# Side-chain swaps at an antibody interface with a DUF59 protein

The target is a DUF59 domain-containing protein from Alphaproteobacteria. Its site spans helices and adjoining loops, where small hydrophobic residues lie beside many acidic ones.

Target sequence: MAQRQVEAIVAAIADIYGAPNESGMLCCTLEAVNAGGTDVSIQVMADSINISPYPYSEEPLTRLELSGALEELEDMELELVDWDANAFATVGTAGNEPVDVARLVDETFTKVLGCDAGYDPRATTEDLG

Starting antibody Fv: VH: QVQLQQSGPGLVKPSQTLSLTCGISGDSIDSKRTAWNWLRQSPSRGLEWLGRTYYRKRWHNDYAVSMKSRITINPDTSRNQFSLQLNSVTPEDTAVYYCARAYLSVGGGGVNYAEVWGRGTLVTVSS VL: QSVLTQPPSASGTPGQRVTISCSGSSSDDDIINVNWYQQVPGKPPKLLIYYNMLRHSGVSDRFSGSKSGTSASLAISGLQSEDEADYYCEAEDTSNGDLVFGGGTKLTVL

Predicted starting complex, target first:
Amino acid sequence: MAQRQVEAIVAAIADIYGAPNESGMLCCTLEAVNAGGTDVSIQVMADSINISPYPYSEEPLTRLELSGALEELEDMELELVDWDANAFATVGTAGNEPVDVARLVDETFTKVLGCDAGYDPRATTEDLG
Amino acid sequence: QVQLQQSGPGLVKPSQTLSLTCGISGDSIDSKRTAWNWLRQSPSRGLEWLGRTYYRKRWHNDYAVSMKSRITINPDTSRNQFSLQLNSVTPEDTAVYYCARAYLSVGGGGVNYAEVWGRGTLVTVSS
Amino acid sequence: QSVLTQPPSASGTPGQRVTISCSGSSSDDDIINVNWYQQVPGKPPKLLIYYNMLRHSGVSDRFSGSKSGTSASLAISGLQSEDEADYYCEAEDTSNGDLVFGGGTKLTVL
Repeated sequence: MAQRQVEAIVAAIADIYGAPNESGMLCCTLEAVNAGGTDVSIQVMADSINISPYPYSEEPLTRLELSGALEELEDMELELVDWDANAFATVGTAGNEPVDVARLVDETFTKVLGCDAGYDPRATTEDLG
Repeated sequence: QVQLQQSGPGLVKPSQTLSLTCGISGDSIDSKRTAWNWLRQSPSRGLEWLGRTYYRKRWHNDYAVSMKSRITINPDTSRNQFSLQLNSVTPEDTAVYYCARAYLSVGGGGVNYAEVWGRGTLVTVSS
Repeated sequence: QSVLTQPPSASGTPGQRVTISCSGSSSDDDIINVNWYQQVPGKPPKLLIYYNMLRHSGVSDRFSGSKSGTSASLAISGLQSEDEADYYCEAEDTSNGDLVFGGGTKLTVL
């Protein structure tokens, strides 16, 4: 079940981690609609992901842990970069393999952003530079 | 740069135990997201995965179903190496044996790909 | 129980595009996370593609991978004489967790 979404996310973010992104300015936005009908998104950049909306007042790394999103991703090295309660959260992912970032993105959509197991992420890649 | 150095005898008699060792330089055997594999290749059977060992809170072993009754893979952290023992060999076990360092995704989520290979050791099983 | 089937040989001329197929024996669930390896005679296998389509570090963008249903493909564009080698697909058998290799495809560059 989760393998289909992870495969799709890997395909969508592959260029972020390869030669097309020598400048580091590529951004892949993954969008979905959660079970409550709310539009949710995660943007993937070379060294970070940005979660928007982030509808919590808790520190994002704490929220990821409490939600269980990190349970299958133990030993993954994450860093808090920036956040604003009830708005967005940016988490540093530097040093992790693309497949593990994709698994984090999938877990975040389902366990933090309220997507059901069959959600369909739509991807758009932009050059921000 | 990670390198793998294989050692072990190239000739083993039928019914005996095949033993090989793979030394690791440029990485630690207990590295996260890493599995240490044994494989073999023969003209008649092609490439076959035999099993792996990896550290995730404790040492784990996964063995190919066909090999489970005869195979043991042991890590040795003090020497930074891992070994293969294959019991009760027959001439059908004649092959080039490889050790390989593979990426293994966190949480054991089914992703394994062998990115660094040893040079291979021909083991002949003959009386 | 999974078997990965590859054509035993493939050929092309320099500059052409060649594809090599890898098929599972039953359902989509029998092949996941397909890897591709190149083996030059006398040397160990070398990883080219992992997780269906990701290129390993240092691998030319002339190599690409894809997966659809029970089938995976390796494509080599701009074929060169040094691409002459054996190519193996590998995937996990979802029923028992074993890693399984295809029988290999010998690529000849004419």

Numbering is sequential along each chain. Binder residues are marked HC (heavy chain) or LC (light chain), and unmarked residues are the target's. All structures and outcomes here are computed predictions, plausible but not verified by measurement.

## Trial 1: LC Y50A

Due to LC Y50A, the predicted interaction is undermined. The framework residue LC Tyr50 only grazes Glu97 and Pro98, yet with alanine the binder cannot be placed reliably. The ring may support neighbouring loops in a way that a methyl group cannot.

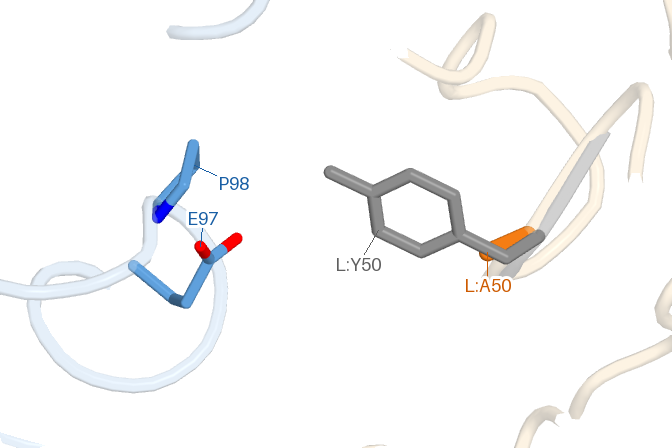
LC Y50A overlaid on the earlier pose, with the old side chain gray, the new one orange and target Glu97 and Pro98 blue. The close-ups each come from a single predicted structure, whose polar contacts are dashed; the discussion ignores those that don't recur across predictions.

## Trial 2: LC L54Q

LC L54Q is a probable impairment on this target. In CDR-L2, LC Leu54 rests against Val10 and Ala14, whereas the glutamine variant has no dependable pose. A polar amide presumably suits this hydrophobic helix face poorly.

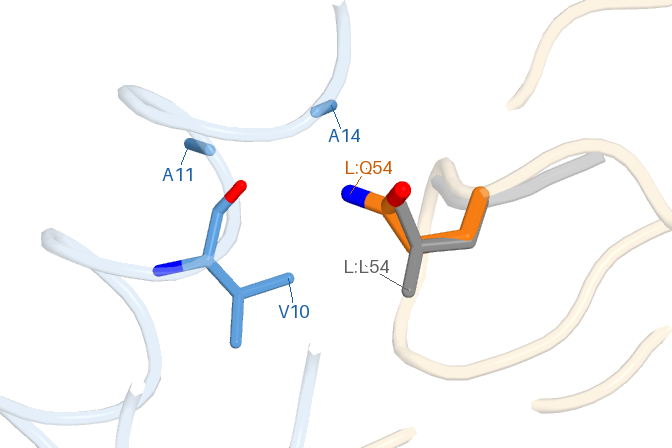
LC L54Q overlaid on the earlier pose, with target Val10, Ala11 and Ala14.

## Trial 3: HC G109W and LC Y50N/N52H

Predicted affinity following HC G109W and LC Y50N/N52H turns out lower. The original contacts are light: HC Gly109 with Arg103, LC Tyr50 with Glu97 and Pro98, and LC Asn52 with Glu7. The variant's placement is uncertain. Crowding by tryptophan in CDR-H3 and the renewed loss of the tyrosine are both plausible causes.

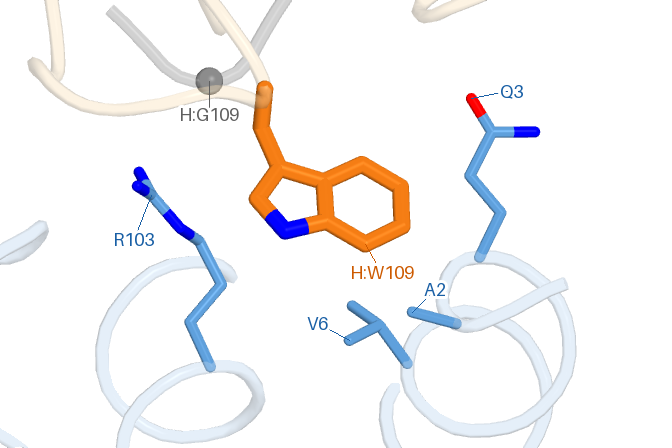
HC G109W with target Ala2, Gln3, Val6 and Arg103.

## Trial 4: LC I31L

Due to LC I31L, the modelled interaction is reinforced. Neither isomer makes a persistent target contact from this CDR-L1 position, and HC Arg33 loses its salt bridge to Asp100, so the contacts do not explain the gain. The variant replaces the starting design as the running best.

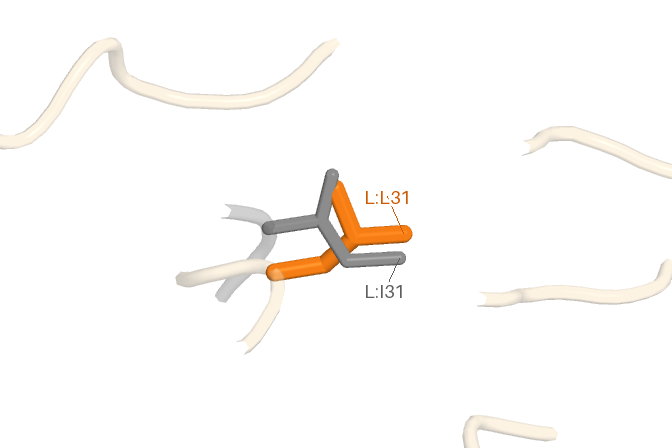
LC I31L, with no target residue near enough to draw.

## Trial 5: HC K57F and LC M53W

HC K57F with LC M53W is probably a large impairment. Beforehand, HC Lys57 in CDR-H2 forms a salt bridge with Glu74, and LC Met53 lies against Ala11 and Ala14. Afterwards, no reliable pose emerges. Phenylalanine removes a complementary charge and tryptophan may be too bulky for the helix face, but their effects cannot be separated.

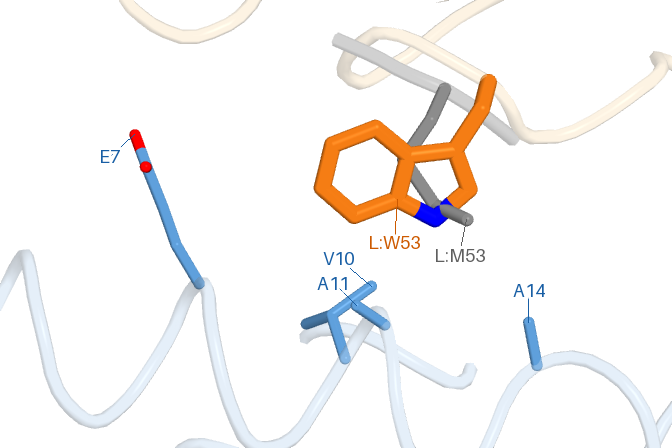
LC M53W with target Glu7, Val10, Ala11 and Ala14.

## Trial 6: HC R33Y/Y103H/G110Y

Computed affinity following HC R33Y/Y103H/G110Y is lower. In the running best, HC Arg33 hydrogen-bonds to the Asp75 backbone, HC Tyr103 leans on Glu97 and hydrogen-bonds to Asp100, and HC Gly110 brushes Arg103. The variant cannot be positioned with confidence. Less positive charge beside an acidic loop, histidine's shorter reach or added bulk in CDR-H3 could each contribute.

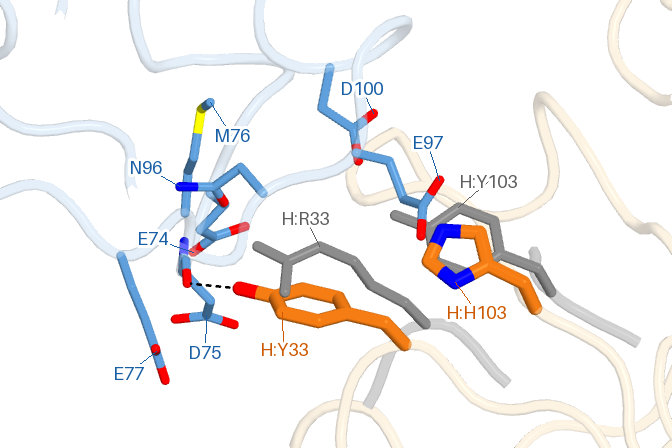
HC R33Y/Y103H with target Glu74, Asp75, Glu97, Asp100 and their neighbours.

## Trial 7: HC G108D/Y113W and LC N96D

Due to HC G108D/Y113W and LC N96D, the predicted interaction is greatly reinforced. Where HC Tyr113 hydrogen-bonds to Glu97, tryptophan packs against both Glu97 and Val99. The backbone hydrogen bonding of HC Gly108 to Glu72 and Arg103 gives way to glancing contact from aspartate, while LC position 96 has no steady contact in either form.

Elsewhere, HC Arg33 gains a hydrogen bond to target Asn96, the HC Val106 backbone bonds to Asp100, and HC Lys57 settles against Glu74. HC Ser105 loses its bond to Arg103, and HC Val111 its packing with Val99. The broad indole may cover Val99 better, although no swap is tested alone. All three are carried forward.

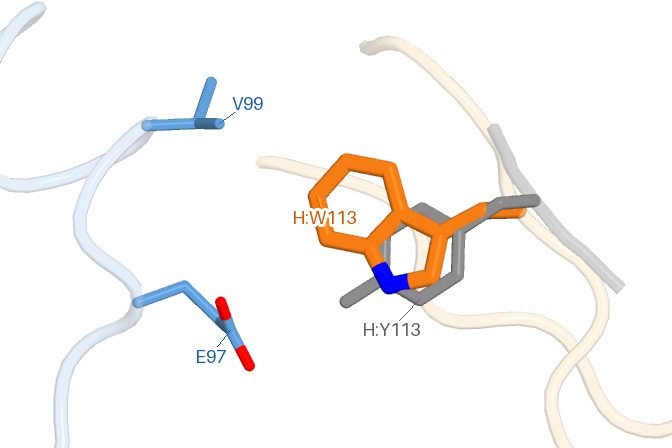
HC Y113W with target Glu97 and Val99.

## Trial 8: LC L31F/M53L

LC L31F/M53L is a probable improvement. LC Leu31, which now skims Gln3 and Glu7, becomes a phenylalanine without steady target contact. LC Leu53 keeps methionine's packing against Ala11 but not Ala14. HC Val106 gains packing against Arg103 and LC Asn33 a hydrogen bond to Gln3, while HC Arg33 loses its bond to Asn96 and HC Lys57 its packing and salt bridge with Glu74. The benefit may therefore be indirect, arising from how the loops sit. Both swaps enter the running best.

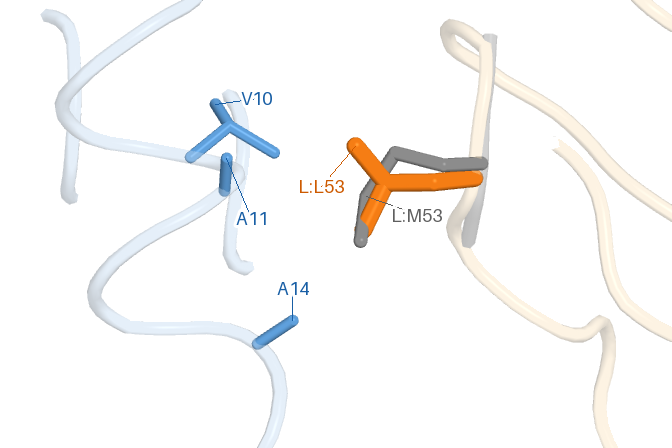
LC M53L with target Val10, Ala11 and Ala14.

## Trial 9: LC D30E/T94D/D98E

Expected affinity following LC D30E/T94D/D98E turns out lower. None of these CDR-L1 and CDR-L3 positions engages the target steadily, before or after. The HC Asp108 backbone gains a hydrogen bond to Arg103 and LC Lys67 a salt bridge to Glu7, but HC Val106 no longer packs against Arg103 and LC Asn33 loses its bond to Gln3. Extra negative charge may be unwelcome near an acidic target, though the contacts give no clear cause.

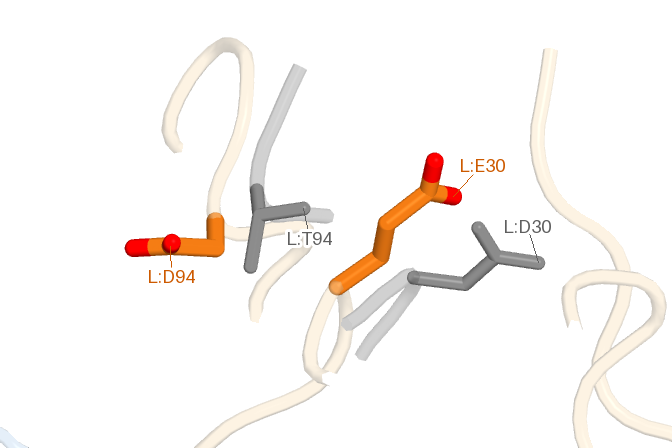
LC D30E/T94D, with no target residue close enough to show.

## Trial 10: HC V106S

Due to HC V106S, the modelled interaction is undermined. From CDR-H3, HC Val106 nestles among Leu73, Asp100 and Arg103. Serine keeps the Leu73 contact and the backbone hydrogen bonds to Asp100 and Arg103, but no longer packs against those two residues. It adds a hydrogen bond to the Glu72 backbone, while HC Arg56 loses its packing with Glu74. The new polar bond apparently fails to repay the loss of valine's branched, nonpolar surface.

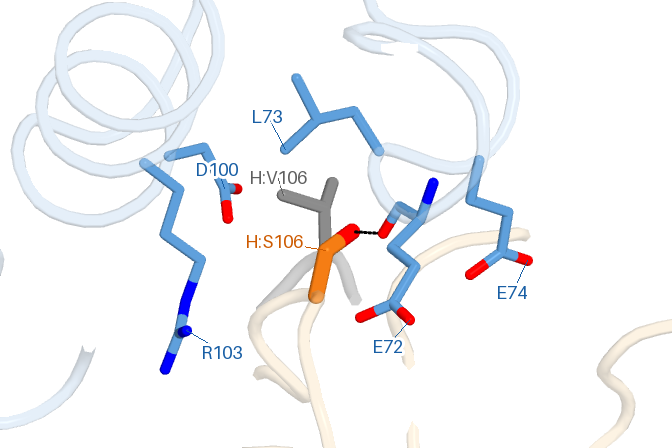
HC V106S with target Glu72, Leu73, Glu74, Asp100 and Arg103.

## Trial 11: LC I32T/N33Y/Y51M

LC I32T/N33Y/Y51M is likely to be a severe impairment. LC Ile32 packs against Gln3 and LC Asn33 hydrogen-bonds to it, whereas threonine scarcely reaches Gln3 and the new tyrosine lies against Glu7. LC Met51 retains the old ring's contacts with Val10 and Val99 but not Glu7. Although Glu7 gains a hydrogen bond from LC Asn52 and a salt bridge from LC Lys67, these seem not to offset the looser hold on Gln3, the missing ring, or both.

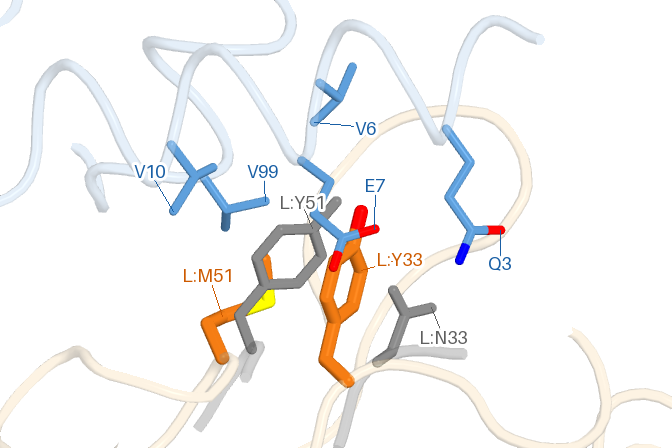
LC N33Y/Y51M with target Gln3, Val6, Glu7, Val10 and Val99.

## Trial 12: LC N52A

Predicted affinity following LC N52A is far lower. LC Asn52 only brushes Glu7, and alanine makes no lasting contact. Across the interface, however, HC Val106 loses its packing with Leu73 and Asp100 and its backbone bond to Asp100. New hydrogen bonds join HC Ser105 to Asp100 and Arg103, and LC Asn33 to Glu7. The asparagine may shape CDR-L2 and thereby influence how the whole Fv sits.

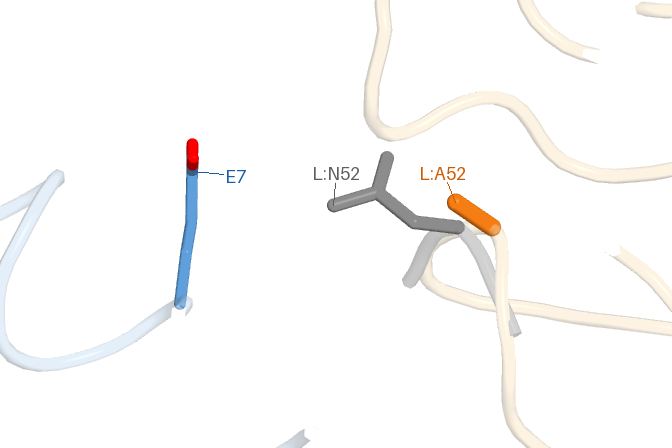
LC N52A with target Glu7.

## Trial 13: HC R33H/Y103F and LC L54S

Due to HC R33H/Y103F and LC L54S, the computed interaction is sharply undermined, and no trustworthy pose remains. Histidine replaces an arginine lying loosely along the loop around Asp75. Phenylalanine lacks the hydroxyl that lets HC Tyr103 bond to Asp100, and serine is unlikely to cover Val10, Ala14 and Pro98 as LC Leu54 does. The result agrees with trials 2 and 6 without singling out a cause.

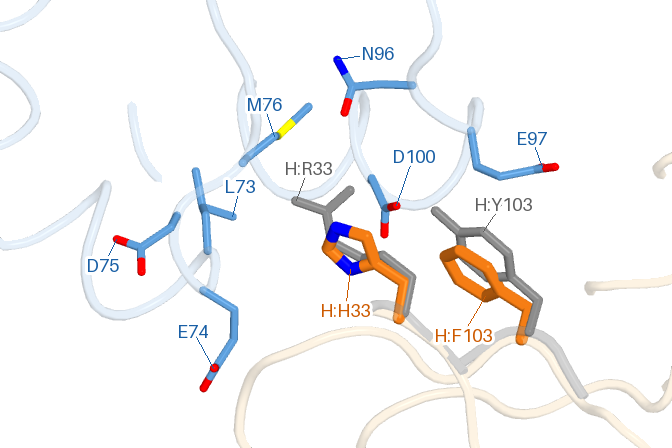
HC R33H/Y103F overlaid on the earlier pose, with target Glu74, Asp75, Glu97, Asp100 and nearby residues.

## Trial 14: HC K32S and LC I32N

HC K32S with LC I32N is probably a major impairment. In CDR-H1, serine packs against Asp75, which lysine only grazes, but the positive charge is gone. LC Asn32 keeps just a trace of isoleucine's contact with Gln3. HC Val106 loses its packing and backbone bond with Asp100, and HC Arg56 its packing with Glu74, while HC Ser105 bonds to Asp100 and LC Lys67 pairs with Glu7. Lost charge or lost packing could account for the decline.

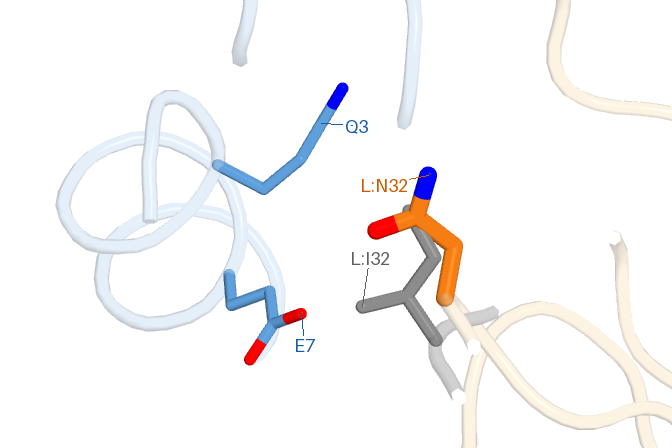
LC I32N with target Gln3 and Glu7.

## What the target wants from a binder

The overall best is the design from trial 8, which is predicted to bind far better than the start. It differs from the starting sequence by HC G108D/Y113W and LC I31F/M53L/N96D.

Final sequence: VH: QVQLQQSGPGLVKPSQTLSLTCGISGDSIDSKRTAWNWLRQSPSRGLEWLGRTYYRKRWHNDYAVSMKSRITINPDTSRNQFSLQLNSVTPEDTAVYYCARAYLSVGDGGVNWAEVWGRGTLVTVSS VL: QSVLTQPPSASGTPGQRVTISCSGSSSDDDFINVNWYQQVPGKPPKLLIYYNLLRHSGVSDRFSGSKSGTSASLAISGLQSEDEADYYCEAEDTSDGDLVFGGGTKLTVL

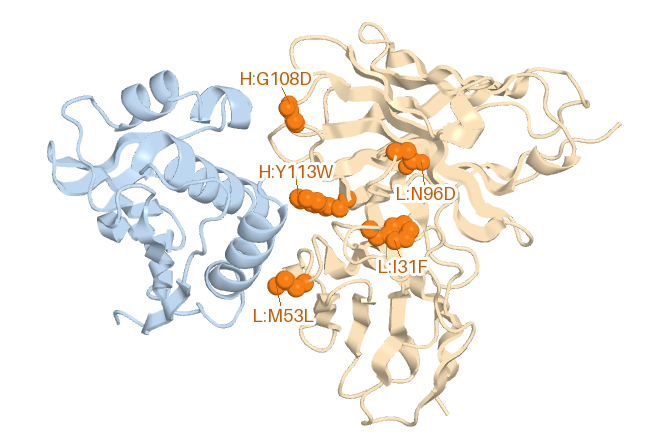
The final complex, with the target pale blue, the binder pale orange and side chains that differ from the start as orange spheres.

On the heavy chain, the predictions favor close packing by CDR-H3: a branched nonpolar residue at HC 106 among Leu73, Asp100 and Arg103, and, on the evidence of combined swaps, a tyrosine at HC 103 for Asp100 and a broad aromatic at HC 113 over Glu97 and Val99. HC Asp108 lies near the like-charged Glu72, so it may be tolerated rather than helpful.

On the light chain, they favor hydrophobic cover of the N-terminal helix, most clearly by leucine at LC 54. Combined swaps also support tyrosine at LC 51, a medium-sized aliphatic residue at LC 53, and LC Ile32 and LC Asn33 to pack against and hydrogen-bond to Gln3. LC Tyr50, which hydrogen-bonds to Glu97 in the final design, and LC Asn52 both matter more than their faint initial contacts suggest.

The predictions disfavor trimming these supporting residues to alanine or putting polar side chains at the aliphatic packing positions. Less certainly, they also argue against removing positive residues beside the acidic loop around Glu74 and Asp75.